The starting design was a 71-residue minibinder of three helices, modelled against an exonuclease domain-containing protein from Aquirhabdus.

Target sequence, possibly a single domain of the protein: MSLENIPHRPIFIDCEASSLSARSFPIEVAWGSELGKIESYLINPSDIKEWVDWSEDSQRIHGISLKQLFEDGVDPHWLCQRMNESLAGQVLYSDVPRYDLRWIQALFTACGQSMTFVVGDAIWLMIRLMSQDVLAAPDVFDEPLFDILETTKKELGRQHRAAWDVEYLLHCWEKVNAATAE

Starting binder sequence: MSLRREQRRIDRRAEEMEQAAVEVIRNADPLSPEYQATIERMHREHQEYYDENWPITDEFREALRGEGIIK

Folding the sequences together gives this model.
């Protein structure tokens, strides 16, 4: 049963956040299961009084300003509804779910809504795929997987936005599938 | 490398919890209040597990930044 929980086209998700503190809030989210069909949204924090923690270090990395969020960000309530309608019953795979779950939960909590989907671990998903037909222990695949992650990162170059991170994971997924197929 | 191995080792319980959640939502009505309450409980348990077993330290944050895992 659990060995067959490997979706053919997993949905990957990534968030950018205002900071890395306990008070951080999401400022961008992206998800998708297919290159060229990635949804992404900036999130306007202006009507959520608790969303004030801002890190200049984080901004230097993602390049998103508060002004951009006010001008181009979507309503957080609309975003929760969009996610719940689009993703109901799905698993969204993150390469760092410890942070992404916290930020998505912060979004849903601020809007008084409940998620209809699960946030899961993209790294474990890829290890499951690599190990599904092999008698070796799953940790034998750590280094081959990390090589794929590094190779893909070098091939795509560096971008600092949520949609790039989803695109990156989709490319990693393609490489893991190729490595496990003939 | 050692960070990725540590992440995997620590995440084994989280993987088991994820697979349990997937089992609950399989062929289920995700819009029903019962299943939404179950998902909320499972995510809360995931977050509590992470908070207890993966304390967020400055050293850990810098390691994740160095790997490009977080921004």
């Amino acid at each position: 049963m659990s060995l067959e929980n490997i979706p053919h086209r997993p949905i990957f998700i990534d968030c950018e956040a205002s900071s890395l503190s306990a008070r951080s809030f999401p400022i961008e989210v992206a998800w998708g299961s297919e290159l060229g069909k990635i949804e992404s949204y900036l999130i306007n924090p202006s009507d959520i009084k608790e969303w004030v923690d801002w890190s200049e270090d984080s901004q230097r990395i993602h390049g998103i300003s508060l002004k951009q969020l006010f001008e181009d960000g979507v309503d957080p309530h609309w975003l929760c509804q969009r996610m719940n309608e689009s993703l109901a019953g799905q698993v969204l795979y993150s390469d760092v779910p410890r942070y992404d779950l916290r930020w998505i939960q912060a979004l849903f909590t601020a809007c008084g809504q409940s998620m209809t989907f699960v946030v899961g671990d993209a790294i474990w998903l890829m290890i499951r795929l690599m190990s599904q037909d092999v008698l070796a222990a799953p940790d034998v695949f750590d280094e081959p997987l990390f090589d794929i992650l590094e190779t893909t990162k070098k091939e795509l170059g560096r971008q600092h936005r949520a949609a790039w991170d989803v695109e990156y994971l989709l490319h990693c997924w393609e490489k893991v599938n190729a490595a496990t197929a003939e | 490398m050692s960070l990725r191995r540590e992440q995997r080792r620590i995440d084994r319980r989280a993987e088991e919890m994820e697979q349990a959640a997937v089992e609950v939502i399989r062929n289920a009505d995700p819009l029903s209040p019962e299943y939404q309450a179950t998902i909320e409980r499972m995510h809360r348990e995931h977050q509590e597990y992470y908070d207890e077993n993966w304390p967020i330290t400055d050293e850990f944050r810098e390691a994740l930044r160095g790997e490009g895992i977080i921004k």

Helix 1 lay across the target's V118, W124 and R128, while helix 2 ran past its T116, L101 and R98. Helix 3 and the flanking loops covered target L20 and Y99, and the binder's terminal K71 paired with target E16 and D165. All structures and binding effects described here were predicted by computation, and none was measured experimentally.

## Candidate 1: I25->R and R61->I

Binder I25, in helix 1, rested on target V118, and binder R61, in helix 3, on target L20. The double mutant was expected to be a stronger binder and became the working design. The new arginine lay against target G89, while the isoleucine stayed on L20, plausibly a better partner for that nonpolar side chain. Binder E18 also moved from target G120 and D121 to V91 and Y93. Neither mutation could be credited alone.

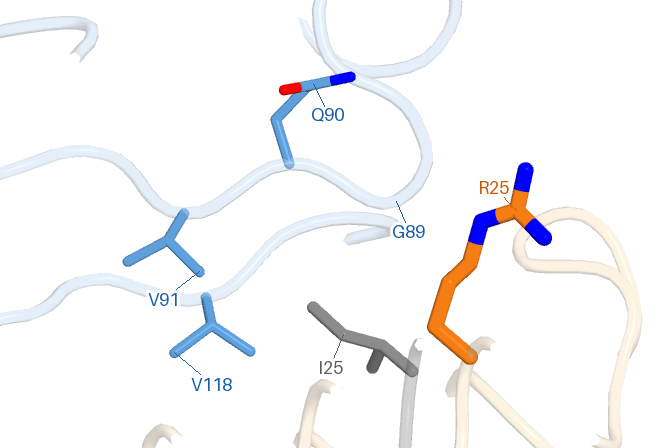
I25->R near target G89, V91 and V118, with the old side chain gray, the new one orange and target residues blue. Here and below, any dashes link polar atoms that lie close in one sampled model; the text counts only contacts that most of the models share.

## Candidate 2: E18->D and P30->R

Binder E18 now touched target V91, hydrogen-bonded to Y93 and formed a salt bridge with R128. The binder's loop residue P30 sat on target A88 and G89. Changing both was predicted to be very harmful, and no reliable binding arrangement emerged. Aspartate may have been too short for glutamate's partners, or losing proline may have loosened the loop.

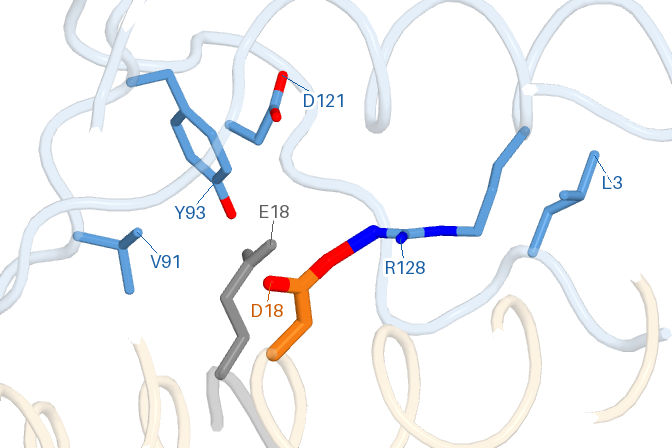
E18->D with target V91, Y93 and R128.

## Candidate 3: Q36->R

In helix 2, binder Q36 lay against target S114 and T116. Arginine here was computed to be unfavorable. It touched the same two residues, so the contacts did not explain the loss.

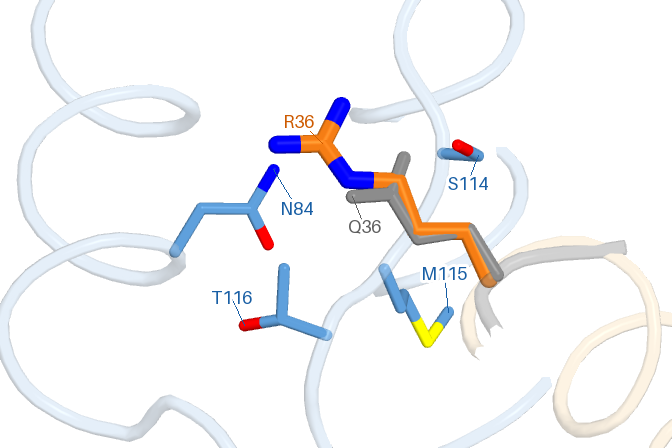
Q36->R beside target S114, M115 and T116.

## Candidate 4: R9->K and Q47->N

Binder R9 had no lasting partner on the target, whereas Q47, in helix 2, hydrogen-bonded to the backbone of target R98. These conservative mutations were expected to give a weaker binder. The lysine remained unengaged, and the asparagine bonded to target Q105 instead. Its shorter reach may have cost the backbone bond, though its effect was not isolated.

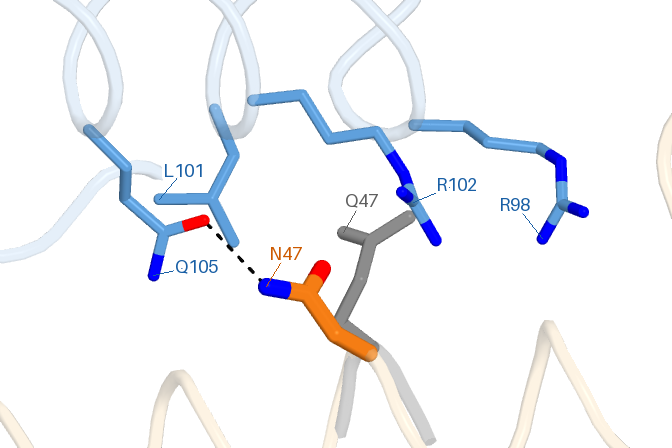
Q47->N among target R98, L101, R102 and Q105.

## Candidate 5: E15->K and E18->D

Both helix 1 glutamates formed salt bridges with target R128, and E18 also reached target V91 and Y93. The pair of mutations was predicted to be harmful. The lysine settled on target W124, and the aspartate held no consistent contact. Losing both bridges and the Y93 hydrogen bond was the likely cost.

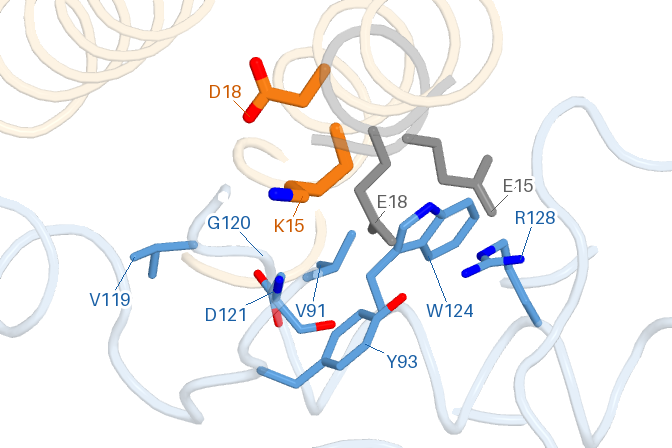
E15->K and E18->D near target V91, Y93, W124 and R128.

## Candidate 6: R5->E and R9->E

Early in helix 1, binder R5 only grazed target D142, and binder R9 stood free of the target. Reversing both charges was computed to be unfavorable. Neither glutamate found a partner, and binder R4 and R12 lost target F146 and W124, respectively. Added negative charge may have been unwelcome near the target's acidic D139, D142 and E143.

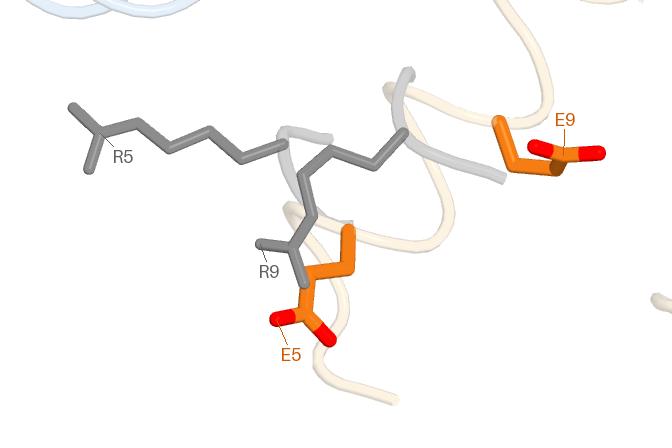
R5->E and R9->E, with the old binder laid onto the new pose and no target residue close enough to draw.

## Candidate 7: R5->M and R12->M

Methionines replaced binder R5, at the fringe of target D142, and binder R12, which leaned on target W124. This candidate was expected to be a weaker binder. Binder M5 met target D139, and M12 covered target W124 and P138, but binder R8 lost its salt bridge to target D142. The extra packing perhaps failed to repay the loss of positive charge beside an acidic patch.

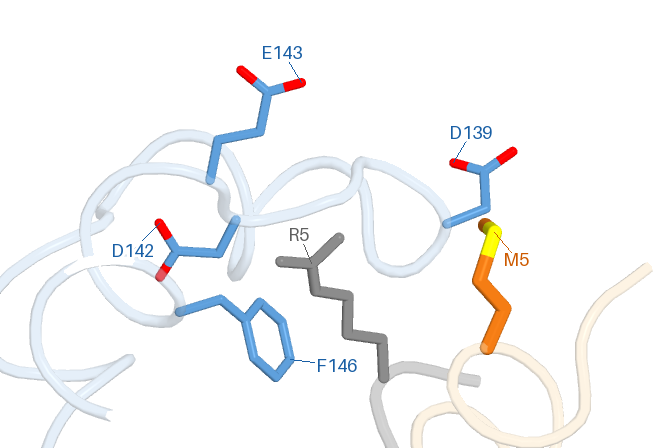
R5->M with target D139, D142, E143 and F146.

## Candidate 8: H43->A

Binder H43, in helix 2, lay against target L101 and V118 and hydrogen-bonded to the backbone of V119. Trimming it to alanine was predicted to be harmful. The alanine only brushed target L101, Q105 and M115, and binder E18 lost its bond to target Y93. The site probably favored a side chain able to bond to the target's backbone, which a methyl group cannot do.

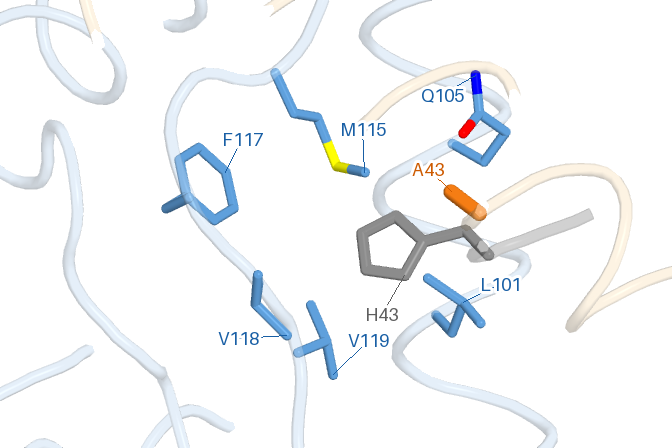
H43->A among target L101, Q105, M115, V118 and V119.

## Candidate 9: R5->K and R65->H

Both binder arginines were peripheral, with R5 skimming target D142 and R65, in helix 3, skimming target L20. Their replacement was predicted to be harmless but no improvement, so the working design stayed as it was. The lysine packed against D142, and the histidine remained marginal at L20. Keeping the positive charge at position 5 may explain the tolerance there.

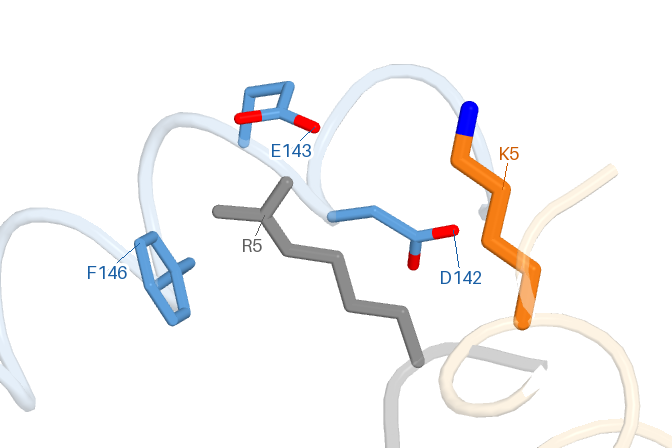
R5->K near target D142, E143 and F146.

## Candidate 10: Y35->D and I56->E

Binder Y35, in helix 2, rested on target T116, and the binder's loop residue I56 on target Y99. Two acids in their place were computed to be strongly unfavorable. The binder could no longer be placed with confidence, possibly because charged groups are costly to strip of water where large hydrophobic side chains had packed.

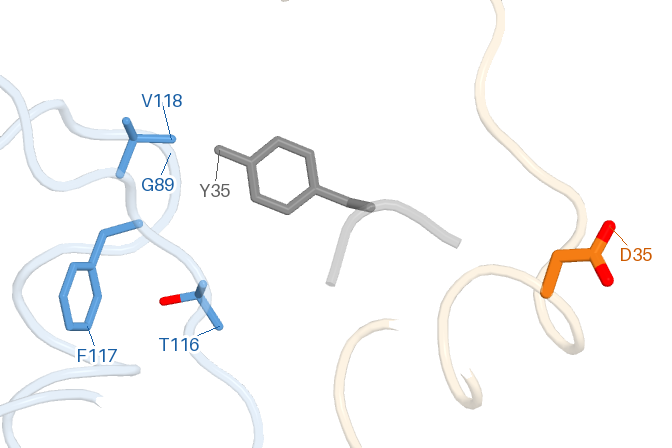
Y35->D with target G89, T116, F117 and V118.

## Candidate 11: V22->A and Y35->I

This candidate changed binder V22, a helix 1 residue without a persistent target contact, along with Y35, the tyrosine on target T116. A much weaker binder was expected, and the complex had no dependable pose. Both side chains became smaller, which might have disturbed packing between the binder's own helices as well as the interface.

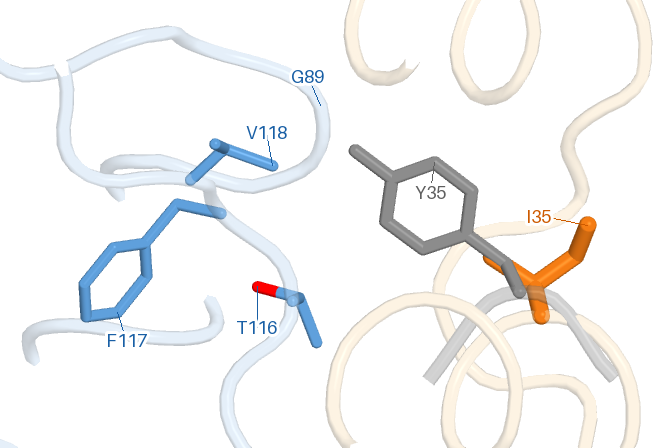
Y35->I beside target G89, T116, F117 and V118.

## Candidate 12: D11->Q

Binder D11, in helix 1, made a backbone hydrogen bond with target W124 and sat near the similarly charged target D121. Glutamine was predicted to be very helpful and entered the working design. It packed against target D121, I123 and W124, while binder E15 gained packing and a hydrogen bond with that tryptophan. The benefit most likely combined relief of charge repulsion with a neutral side chain long enough to fit this surface.

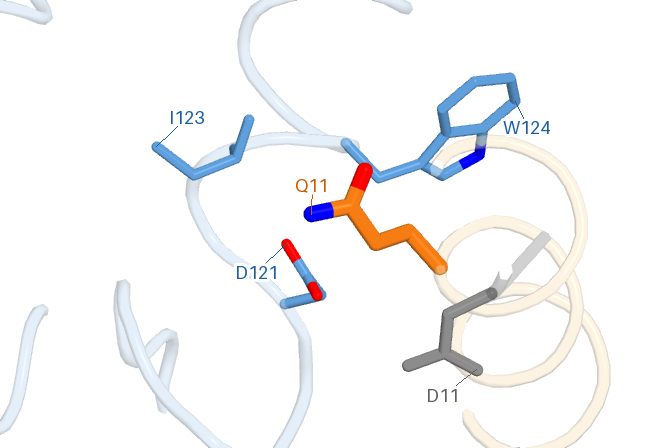
D11->Q with target D121, I123 and W124.

## Candidate 13: Q11->N and E23->K

Binder Q11 spanned target D121, I123 and W124, while E23, farther along helix 1, had no regular target partner. Together the mutations were computed to be highly unfavorable. Asparagine kept D121 and W124, even hydrogen-bonding to the former, but lost I123, and the lysine made no stable contact. This suggested that neutrality alone was insufficient at position 11, although the charge reversal at 23 could also have been responsible.

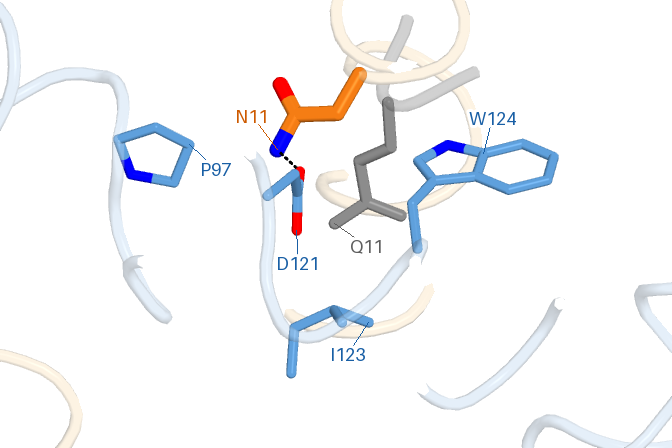
Q11->N near target P97, D121, I123 and W124.

## Candidate 14: R8->Y and W54->D

Binder R8 touched target W124 and formed a salt bridge with D142. The binder's loop residue W54 lay on target R98 and made a backbone hydrogen bond to it. The mutant was expected to be a weaker binder. Tyrosine spread over target W124, I127, V134 and P138, and aspartate added a bridge to R98, but binder D51 lost its own bridge to that arginine. The new contacts apparently did not make up for two lost ion pairs and the tryptophan's broad surface.

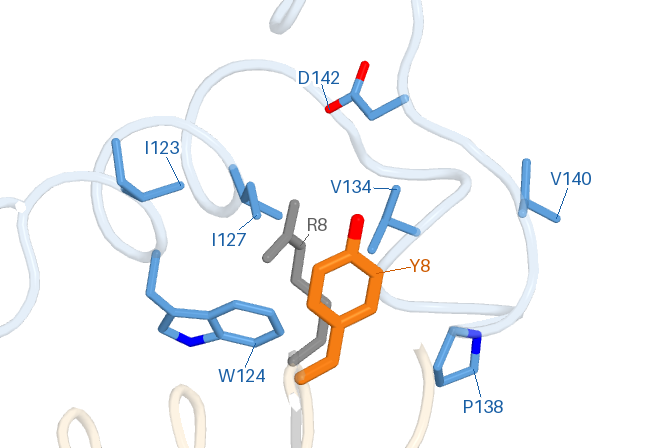
R8->Y among target W124, I127, V134, P138 and D142.

## Candidate 15: E15->Y and H43->S

Binder E15 hydrogen-bonded to target W124 and paired with R128. Binder H43 touched target L101, M115 and V118 and bonded to the V119 backbone. The combination was computed to be favorable, and both mutations were carried forward. Tyrosine lay against W124 and R128, while serine touched target M115, bonded to the F117 backbone and made a backbone hydrogen bond with Q105. Binder A14 also settled onto target P97, G120 and D121. An aromatic ring suits tryptophan and arginine neighbors, and serine may have allowed a closer approach while still bonding, but their contributions were not separated.

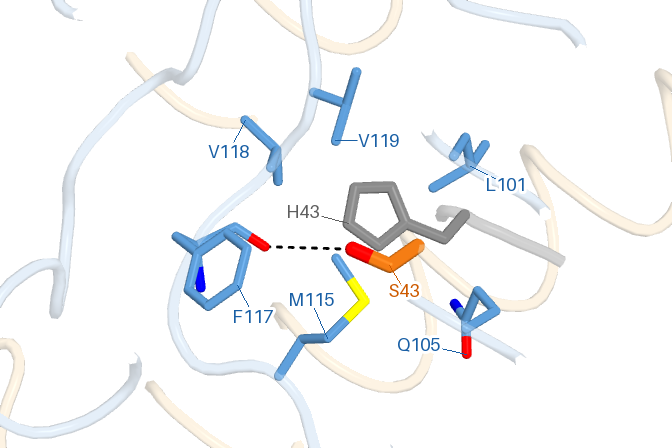
H43->S with target L101, Q105, M115, F117 and V119.

## Candidate 16: Q11->H and R25->E

Binder Q11 now rested on target D121 and W124, and binder R25 just reached target G89. Mutating both was predicted to be very harmful. Histidine retained only W124, glutamate packed against G89, and the binder shifted, with its A14 leaving target P97 and its I39 leaving target T116. The rigid ring may have fitted less well than glutamine, though the reversed charge at 25 could equally have driven the shift.

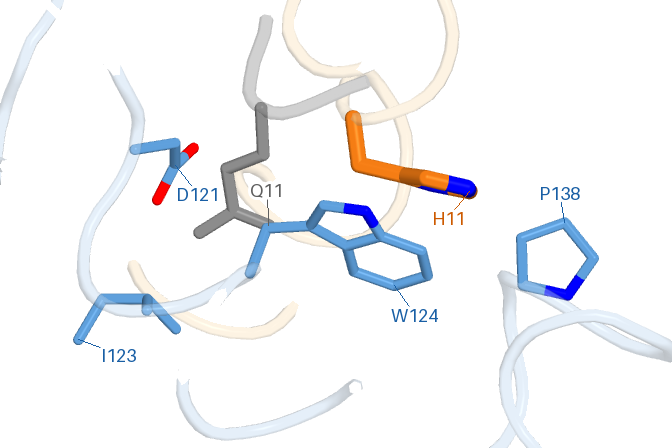
Q11->H beside target D121, I123, W124 and P138.

## The final design and what the predictions favored

Candidate 15 was the best overall. It carried D11->Q, E15->Y, I25->R, H43->S and R61->I, had a confidently modelled interface, and was expected to be a much stronger binder than the starting design.

Final binder sequence: MSLRREQRRIQRRAYEMEQAAVEVRRNADPLSPEYQATIERMSREHQEYYDENWPITDEFIEALRGEGIIK

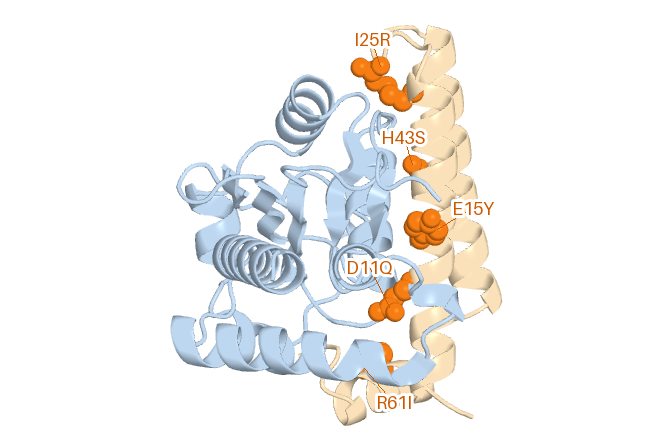
The final complex, with the target pale blue, the binder pale orange and side chains that differ from the start as orange spheres.

Along helix 1, the predictions most clearly favored glutamine at binder position 11, against target D121 and W124. Largely from paired mutations, they also favored positive residues at 5 and 8 near target D139 and D142, tyrosine at 15 on target W124 and R128, and a full-length glutamate at 18 reaching target Y93 and R128.

In helix 2, they favored tyrosine at 35, glutamines at 36 and 47, and a side chain at 43 that could hydrogen-bond to the target strand running from F117 to V119. Farther along, the preferred design covered target L20 and Y99 with isoleucines at 56, 61 and 70, and kept binder D51 and W54 at target R98.

The predictions argued against acids facing the target's acidic patches or replacing hydrophobic contacts, against shortening the polar side chains at 11, 18 and 47, and against trading helix 1's positive charges for extra packing.